Minibinder mutations against a peptidoglycan binding-like domain-containing protein

The site on this peptidoglycan binding-like domain-containing protein mixes aliphatic side chains with carboxylates and exposed backbone. A binder has to cover the greasy parts while giving the polar groups something in return for the water they lose.

Target sequence: MTISLDIASLLKSLSDIELDDLRNKLIYAGYAASEDNAELISLILLFIDDKNLTSITSKESLWLELINHGYKLGDRILNLSDPELRGSDVEELQELLSRLGFYSEPINGVFNTNLVTSVTAFQENRGLSIDGNVGLGTVNEIRMLMRPNLNTSLNEAIKSISPNLSTSVIGYSVCFDIPNEEDYAAQIETYEITKKVCLENNIIASFASEIGKDTKEENIIKYVNKIQPTLFISFKKSEESSLAYFKGSFTESRFGKNLSSKIMDQLQINNLGKAHNLLKNTKSVSLIFFGNFYQNDKVSEILEVVLKNLNESFKN

Starting binder, 64 residues in three helices: MTAEEARLLYRAIRRFVRQFLAAGGDARQREDVRQQLYQTAERLRGHPLYRAAVLRMIDFHFDR

This is the structural model for those sequences.
Amino acid sequence: MTISLDIASLLKSLSDIELDDLRNKLIYAGYAASEDNAELISLILLFIDDKNLTSITSKESLWLELINHGYKLGDRILNLSDPELRGSDVEELQELLSRLGFYSEPINGVFNTNLVTSVTAFQENRGLSIDGNVGLGTVNEIRMLMRPNLNTSLNEAIKSISPNLSTSVIGYSVCFDIPNEEDYAAQIETYEITKKVCLENNIIASFASEIGKDTKEENIIKYVNKIQPTLFISFKKSEESSLAYFKGSFTESRFGKNLSSKIMDQLQINNLGKAHNLLKNTKSVSLIFFGNFYQNDKVSEILEVVLKNLNESFKN
Amino acid sequence: MTAEEARLLYRAIRRFVRQFLAAGGDARQREDVRQQLYQTAERLRGHPLYRAAVLRMIDFHFDR
Repeated sequence: MTISLDIASLLKSLSDIELDDLRNKLIYAGYAASEDNAELISLILLFIDDKNLTSITSKESLWLELINHGYKLGDRILNLSDPELRGSDVEELQELLSRLGFYSEPINGVFNTNLVTSVTAFQENRGLSIDGNVGLGTVNEIRMLMRPNLNTSLNEAIKSISPNLSTSVIGYSVCFDIPNEEDYAAQIETYEITKKVCLENNIIASFASEIGKDTKEENIIKYVNKIQPTLFISFKKSEESSLAYFKGSFTESRFGKNLSSKIMDQLQINNLGKAHNLLKNTKSVSLIFFGNFYQNDKVSEILEVVLKNLNESFKN
Repeated sequence: MTAEEARLLYRAIRRFVRQFLAAGGDARQREDVRQQLYQTAERLRGHPLYRAAVLRMIDFHFDR
């Protein structure tokens, strides 16, 4: 990236008040700030690069862009004007209307006539005043319709926002259904081992226990289908160890079968197809491990094998 | 991961955080997001500038 403005020299020329203002504006634009000047320079360069602002030549231009990218949707009325309104609030509006099917042009943060057309179509659809002005009434309607799925894993949300990023970059999410254990210390240790192994394998972990202690399978299934992990894995107590994937009379999980086959030899356990409710009624790839879960070394071994094979399955 | 991939991941994280804060999640949802953001920041450990940006974002928006 080549830019005209010498950020290092600029920072040296600023008063303490100006530096604090710069840091605050950078935070309001959705970035971080730092007391360390090397980090601060890098964060300003990130802002410039991310917003395609390499033509900035002055302190005043930088401040104007920071202000424009500090607006949140709803802070001001957005409408067609000359010069055209620019900013992160316009970008957010374009993103939200695009997701609702009303906007199909580039997300460029410029309030232009194409965006006016999308706004008026949305207003008509919602029974609002069809005036092309995005005030609080229009913003509130958009937000009612576009409530994010706050129970979806971060990885799935990131994939939705940036679908061209590969799963290997974003990471994978796994939801664990770990059975209760009378030995409270062993239970805590098992959860901590699970989190550690997930971190080491670039996996975001979630746990079915987050829905509460009354863990009827129907409620686990509803939770898993809401958060839509890459993999759901349930652990059930059994004297004999085995790994189940979904297989019904006419259909089966191809990915579950392939994944369980790779795990089978490494753990020296049988894999088998089952029509179990947790496998049948979850939308995610799902597995059930039957065995003894509360020998900590065994849990870690199982998790390492499962998660490494999950990662390898997505490399191809 | 490449520097370009790290940049795109950071942009997606920033967009998510903005959307989440606008939606106004409850304390449980905020803590869940906070923990997942820490996990995601560790994916950027080969790209310390982007990792620092995510950690500062967590500190500013979620820890205060």

All structures and outcomes here were computed rather than measured, by predicting each complex and assessing its interface. Each round began from the running best, and its mutations were carried forward only if the variant ranked higher.

Round 1 tried L49I in helix 3, and the ranking stayed about level. The leucine had rested against target S42, which the isoleucine only grazed. That contact apparently mattered little, and the starting design remained the running best.

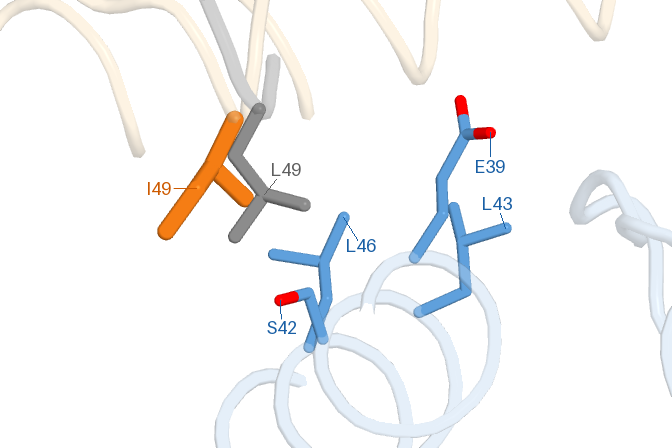
L49I beside target E39, S42, L43 and L46, with the old side chain in gray, the new one in orange and the target's residues in blue. Each close-up shows one of several predicted models, with close polar atoms joined by dashes; the discussion ignores those that don't recur across predictions.

Round 2, R15E+Q35F, gave a predicted gain and became the running best. In helix 2, Q35 had lacked a steady partner, whereas F35 lay against target K195, A205 and F207. In helix 1, E15 kept the contact with target I161 but turned a salt bridge with target E95 into a like-charge pairing. Binder D32 also gained a hydrogen bond to target Y223. The new aromatic packing may have outweighed the repulsion, though neither mutation was tested alone.

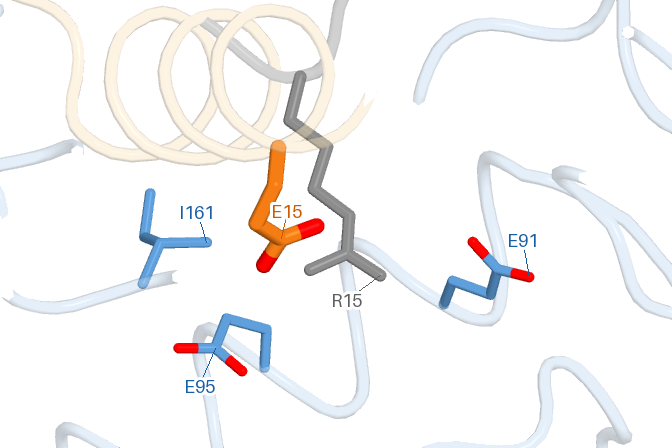
R15E with target E91, E95 and I161.

Round 3, Y10F+R28K, made no appreciable difference and was not kept. In helix 1, F10 lost the tyrosine's hydrogen bond to the backbone of target G30, but its ring met target Y31 and L46. In helix 2, K28 stayed against target Y223 and added contact with E210 and a hydrogen bond to the F207 backbone. Both conservative swaps seemed to preserve the useful chemistry.

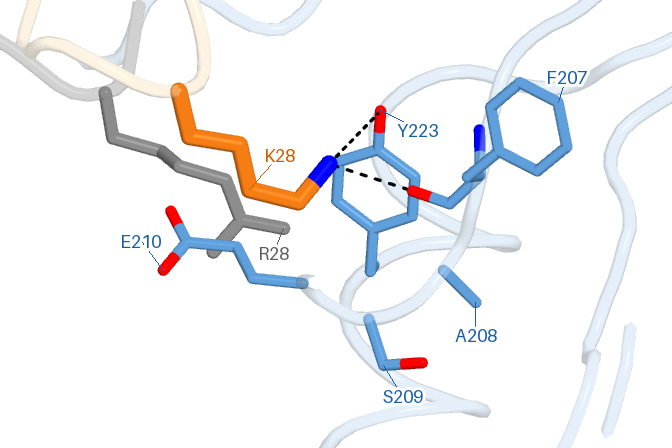
R28K with target F207, E210 and Y223.

Round 4 introduced D59R+H61Y in helix 3, and the modelled interface improved. D59 had made no steady contact, while R59 formed a salt bridge with target E39. Position 61 merely exchanged a glancing contact with target K72 for one with A32, and binder R7 moved its salt bridge from target D49 to D50. Replacing an acid with a base near target E39 was the likelier source of the gain, but the mutations came together and both were carried forward.

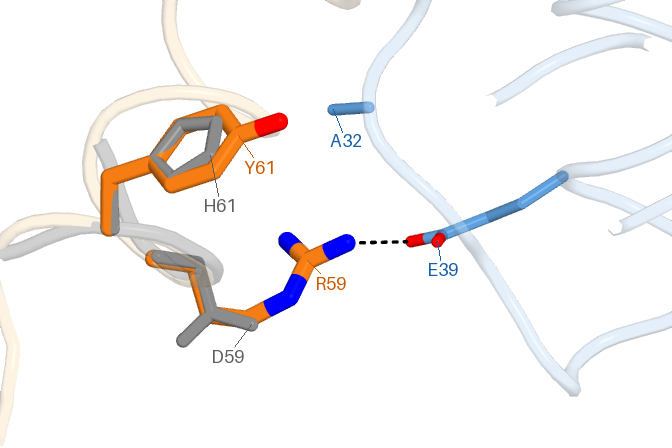
D59R+H61Y with target A32 and E39, the old binder laid onto the new pose.

Round 5, A12G+D32S, ranked lower. In helix 1, A12 had sat against target I161, which glycine scarcely reached. In helix 2, serine lost the aspartate's hydrogen bond to target Y223. Either loss could have been responsible, as could glycine's tendency to loosen a helix.

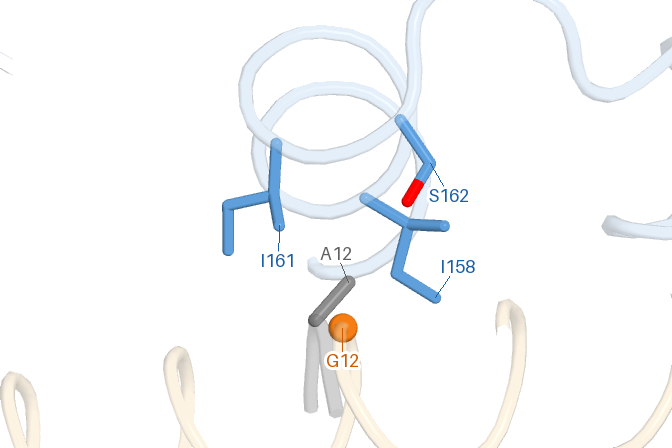
A12G with target I158, I161 and S162.

Round 6 put R11Y+R14L into helix 1, for a predicted loss. Both arginines had formed salt bridges with target D50, and R14 had also hydrogen-bonded to target Y31. Y11 only brushed target L46, and L14 retained just the contact with target G30. Removing the like charges near target K51 apparently did not make up for the lost pairing.

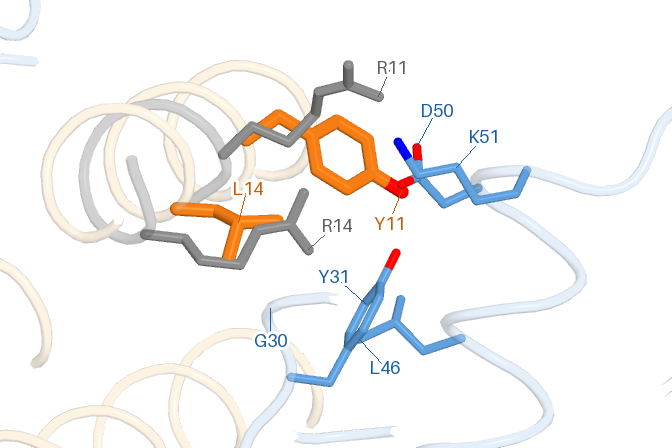
R11Y+R14L with target G30, Y31, L46, D50 and K51.

Round 7, F20L+R43Y, ranked far lower. F20 in helix 1 had been in marginal contact with target L150, and R43 in helix 2 had leaned on target N202. The variant could not be placed reliably, so its contacts offered no explanation.

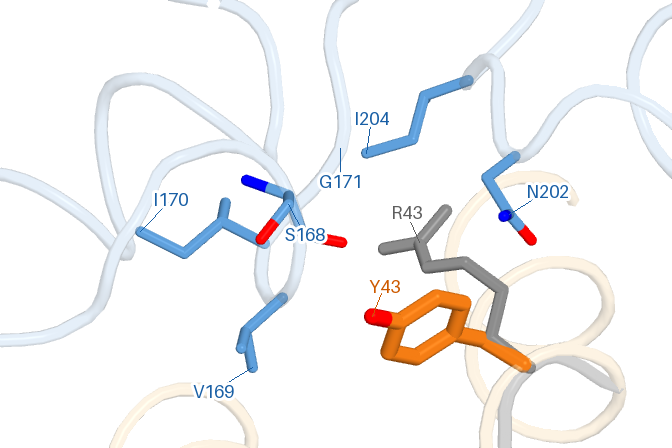
R43Y with target S168, V169, I170 and N202, the variant laid onto the earlier design's pose.

Round 8 made R7M+A12E in helix 1 and produced a large predicted loss. The binding mode became uncertain, leaving only the old contacts as evidence. Methionine could not reproduce R7's salt bridge and hydrogen bond to target D50, and glutamate would bring a charge to where A12 had met target I161. Either was a plausible cause.

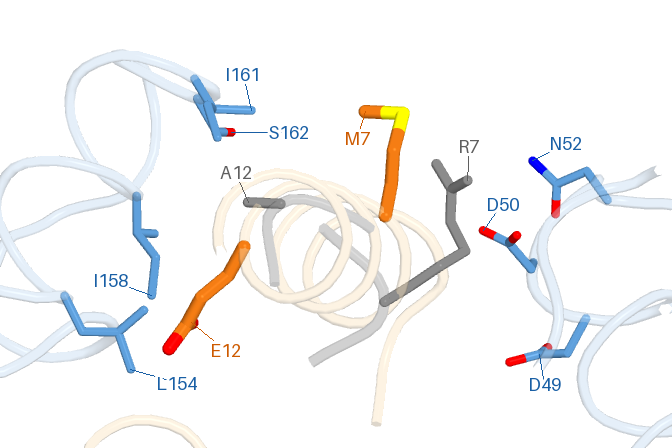
R7M+A12E with target D49, D50, I158 and I161, the variant laid onto the earlier design's pose.

With R28W+R59K in round 9, the modelled interface deteriorated. W28 lay against target E210, giving up the arginine's contact with target Y223 and its hydrogen bond to the target F207 backbone, both of which lysine had managed in round 3. K59 kept its positive charge but lost the salt bridge to target E39, perhaps because lysine has less reach than arginine.

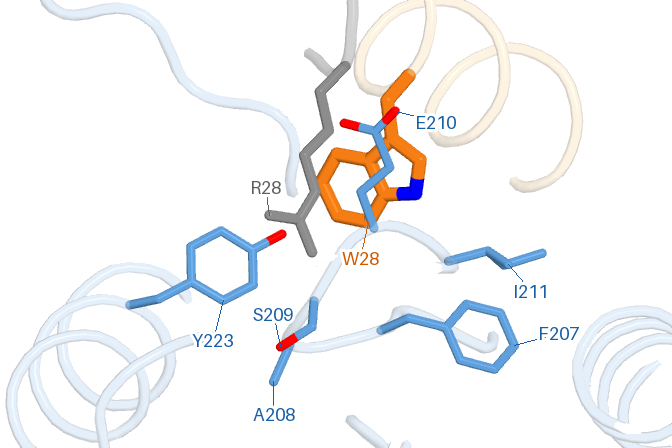
R28W with target F207, A208, E210 and Y223.

Round 10, Y10F+D32E, ranked far lower. The pose shifted, F10 kept target L46 but lost Y31, and binder R7 left target D50 for D49. E32 still hydrogen-bonded to target Y223, but now pressed against the like-charged target E210. Since Y10F had been tolerated in round 3, the longer acid at position 32 was the stronger suspect.

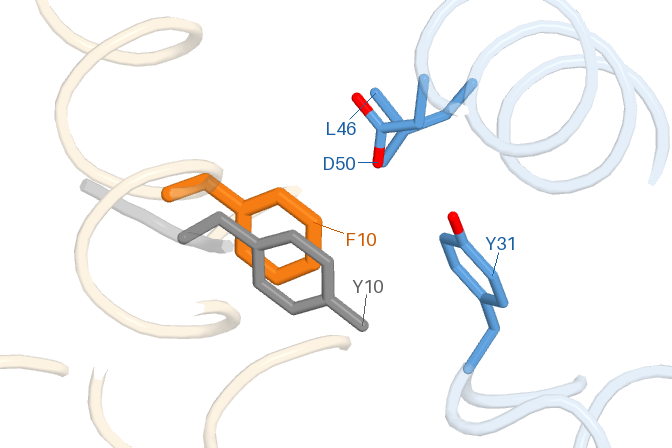
Y10F with target Y31, L46 and D50.

Round 11 placed Y50H+R59H in helix 3, and a large predicted loss followed. Y50 had covered target L46 and hydrogen-bonded to target D49, while R59 had paired with target E39. No dependable pose emerged for the variant. Histidine, shorter and mostly neutral, was probably a poor substitute in one or both roles.

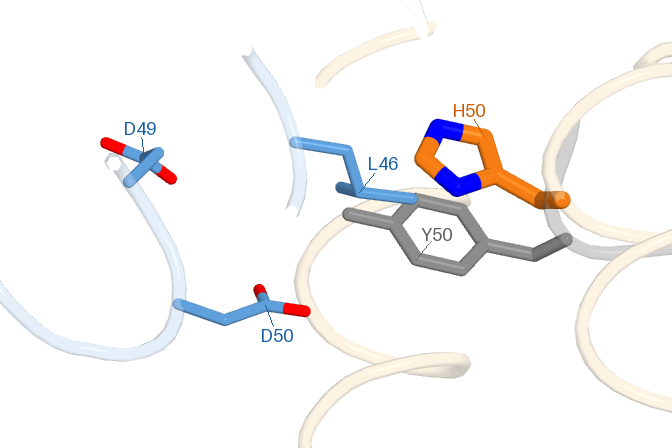
Y50H with target L46, D49 and D50.

Round 12 tested L8E in helix 1, which ranked lower. The glutamate kept the leucine's contact with target L165 and added a hydrogen bond to target S162, while binder Y50 lost its bond to target D49. The new hydrogen bond probably did not repay the cost of holding a carboxylate against a hydrophobic side chain.

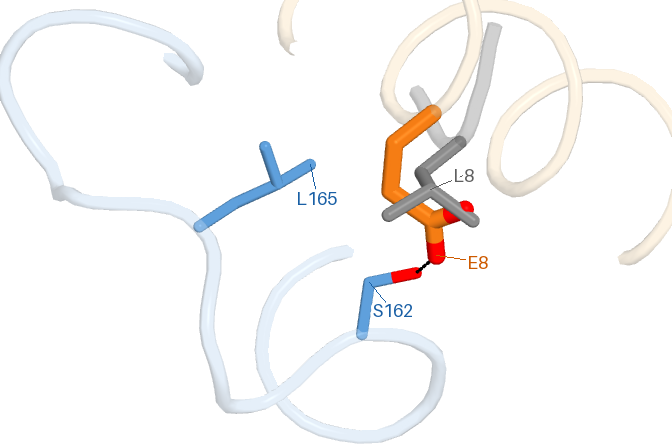
L8E with target S162 and L165.

Round 13 tested R51H in helix 3, which ranked higher and joined the running best. Neither residue touched the target steadily, and the only contact change was a lost hydrogen bond between binder R56 and target S42. The contacts did not explain this gain.

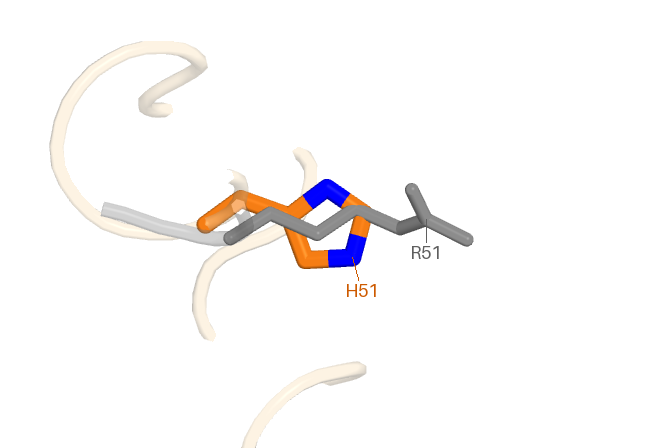
R51H, with no target residue close enough to be drawn.

In round 14, E5F in helix 1 brought a large predicted loss. E5 had lain against target V169, a neighbour that might seem to suit phenylalanine. Yet the prediction gave no trustworthy placement for the variant, and the cause remained unclear.

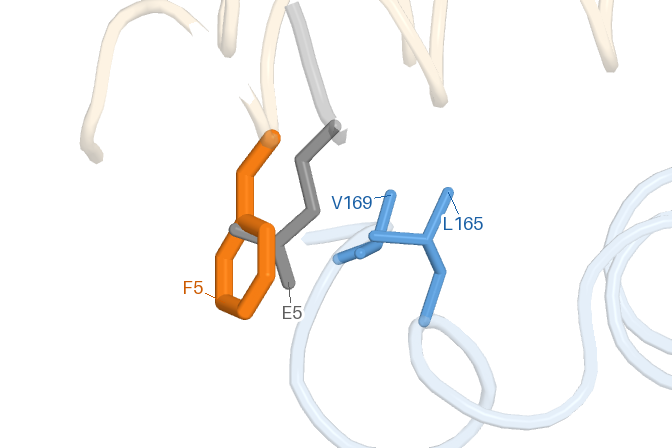
E5F with target L165 and V169.

Round 15 tried R7H+Y10N, and the modelled interface deteriorated sharply. H7 still touched target D50 but lost the hydrogen bond to its backbone. N10 only skimmed target L46 and D50, where the tyrosine had fitted against target Y31 and L46. Together with round 3, this suggested that the ring at position 10 mattered more than its hydroxyl, although R7H may have contributed to the loss.

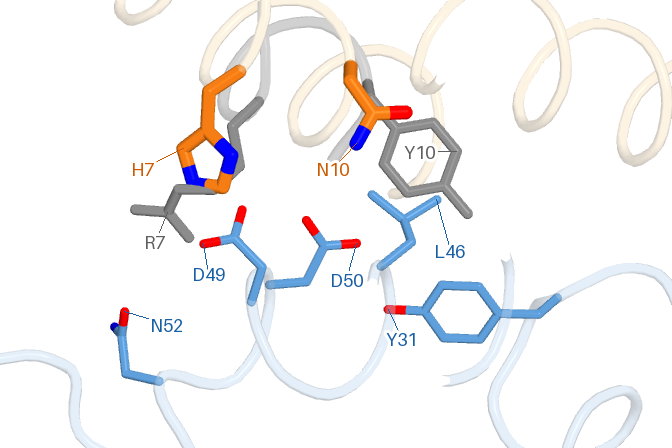
R7H+Y10N with target Y31, L46, D49 and D50.

Round 16, A12Q+Q39D, ranked far lower, with no reliable pose. Q39 in helix 2 had hydrogen-bonded to the backbone of target I203 and A205 and touched target L199 and I204. Aspartate is shorter, charged and lacks the amide's donor group. Glutamine at position 12 may also have been too bulky or polar beside target I158 and I161. The two effects could not be separated.

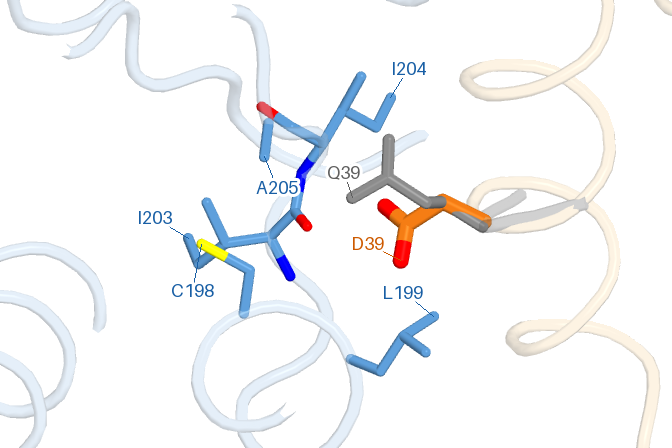
Q39D with target L199, I203, I204 and A205, the variant laid onto the earlier design's pose.

Round 17, L21V+T40M, gave a predicted gain and was kept. Position 21 in helix 1 had no steady target contact before or after. In helix 2, T40 had hardly reached the target, whereas M40 settled against target L154, I158 and I170. Binder A12 and F16 also gained contact with target I158 as binder L9 lost it. A flexible nonpolar side chain filling this patch was the likelier explanation, though L21V could have helped indirectly.

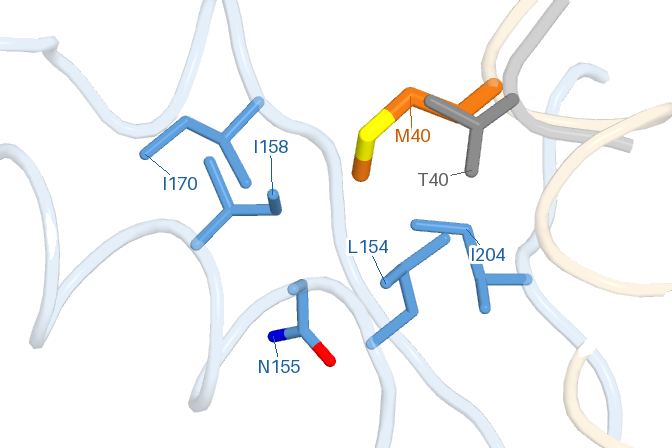
T40M with target L154, I158, I170 and I204.

The best design overall was that of round 17, carrying R15E+L21V+Q35F+T40M+R51H+D59R+H61Y. It ranked far higher than the start, and its interface was predicted with confidence.

Final sequence: MTAEEARLLYRAIREFVRQFVAAGGDARQREDVRFQLYQMAERLRGHPLYHAAVLRMIRFYFDR

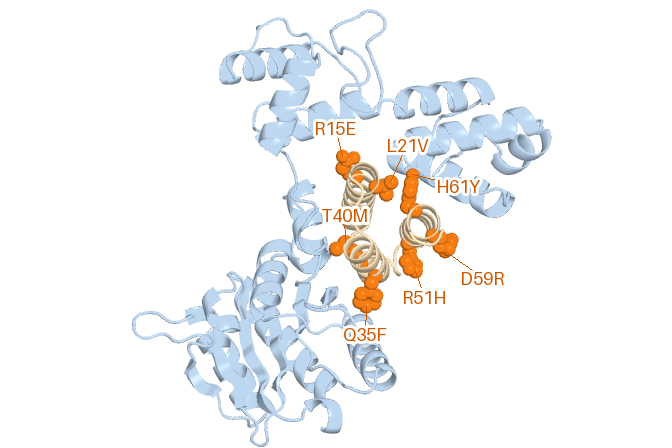
The whole final complex, with the target in pale blue, the binder in pale orange and the side chains that differ from the start as orange spheres.

Most mutations came in pairs, so the preferences at single positions are largely inferred. Over the target's hydrophobic surface from L154 to I170, the predictions favored nonpolar binder side chains: leucine at 8, a small alanine at 12 and methionine at 40, alongside the untested L9 and F16. Along helix 2, they favored an aromatic ring at 35 against target K195, glutamine at 39 for backbone hydrogen bonds, arginine or lysine at 28, and a short acid at 32 for target Y223. Facing target D50 and E39, they favored arginines at binder positions 7, 14 and 59, with aromatic rings at 10 and 50 covering target L46.

The predictions disfavored glutamate at binder position 8 and phenylalanine at 5. They also went against designs that shrank or enlarged A12, changed the length of D32, introduced F20L+R43Y, or replaced the arginines paired with the target's acids.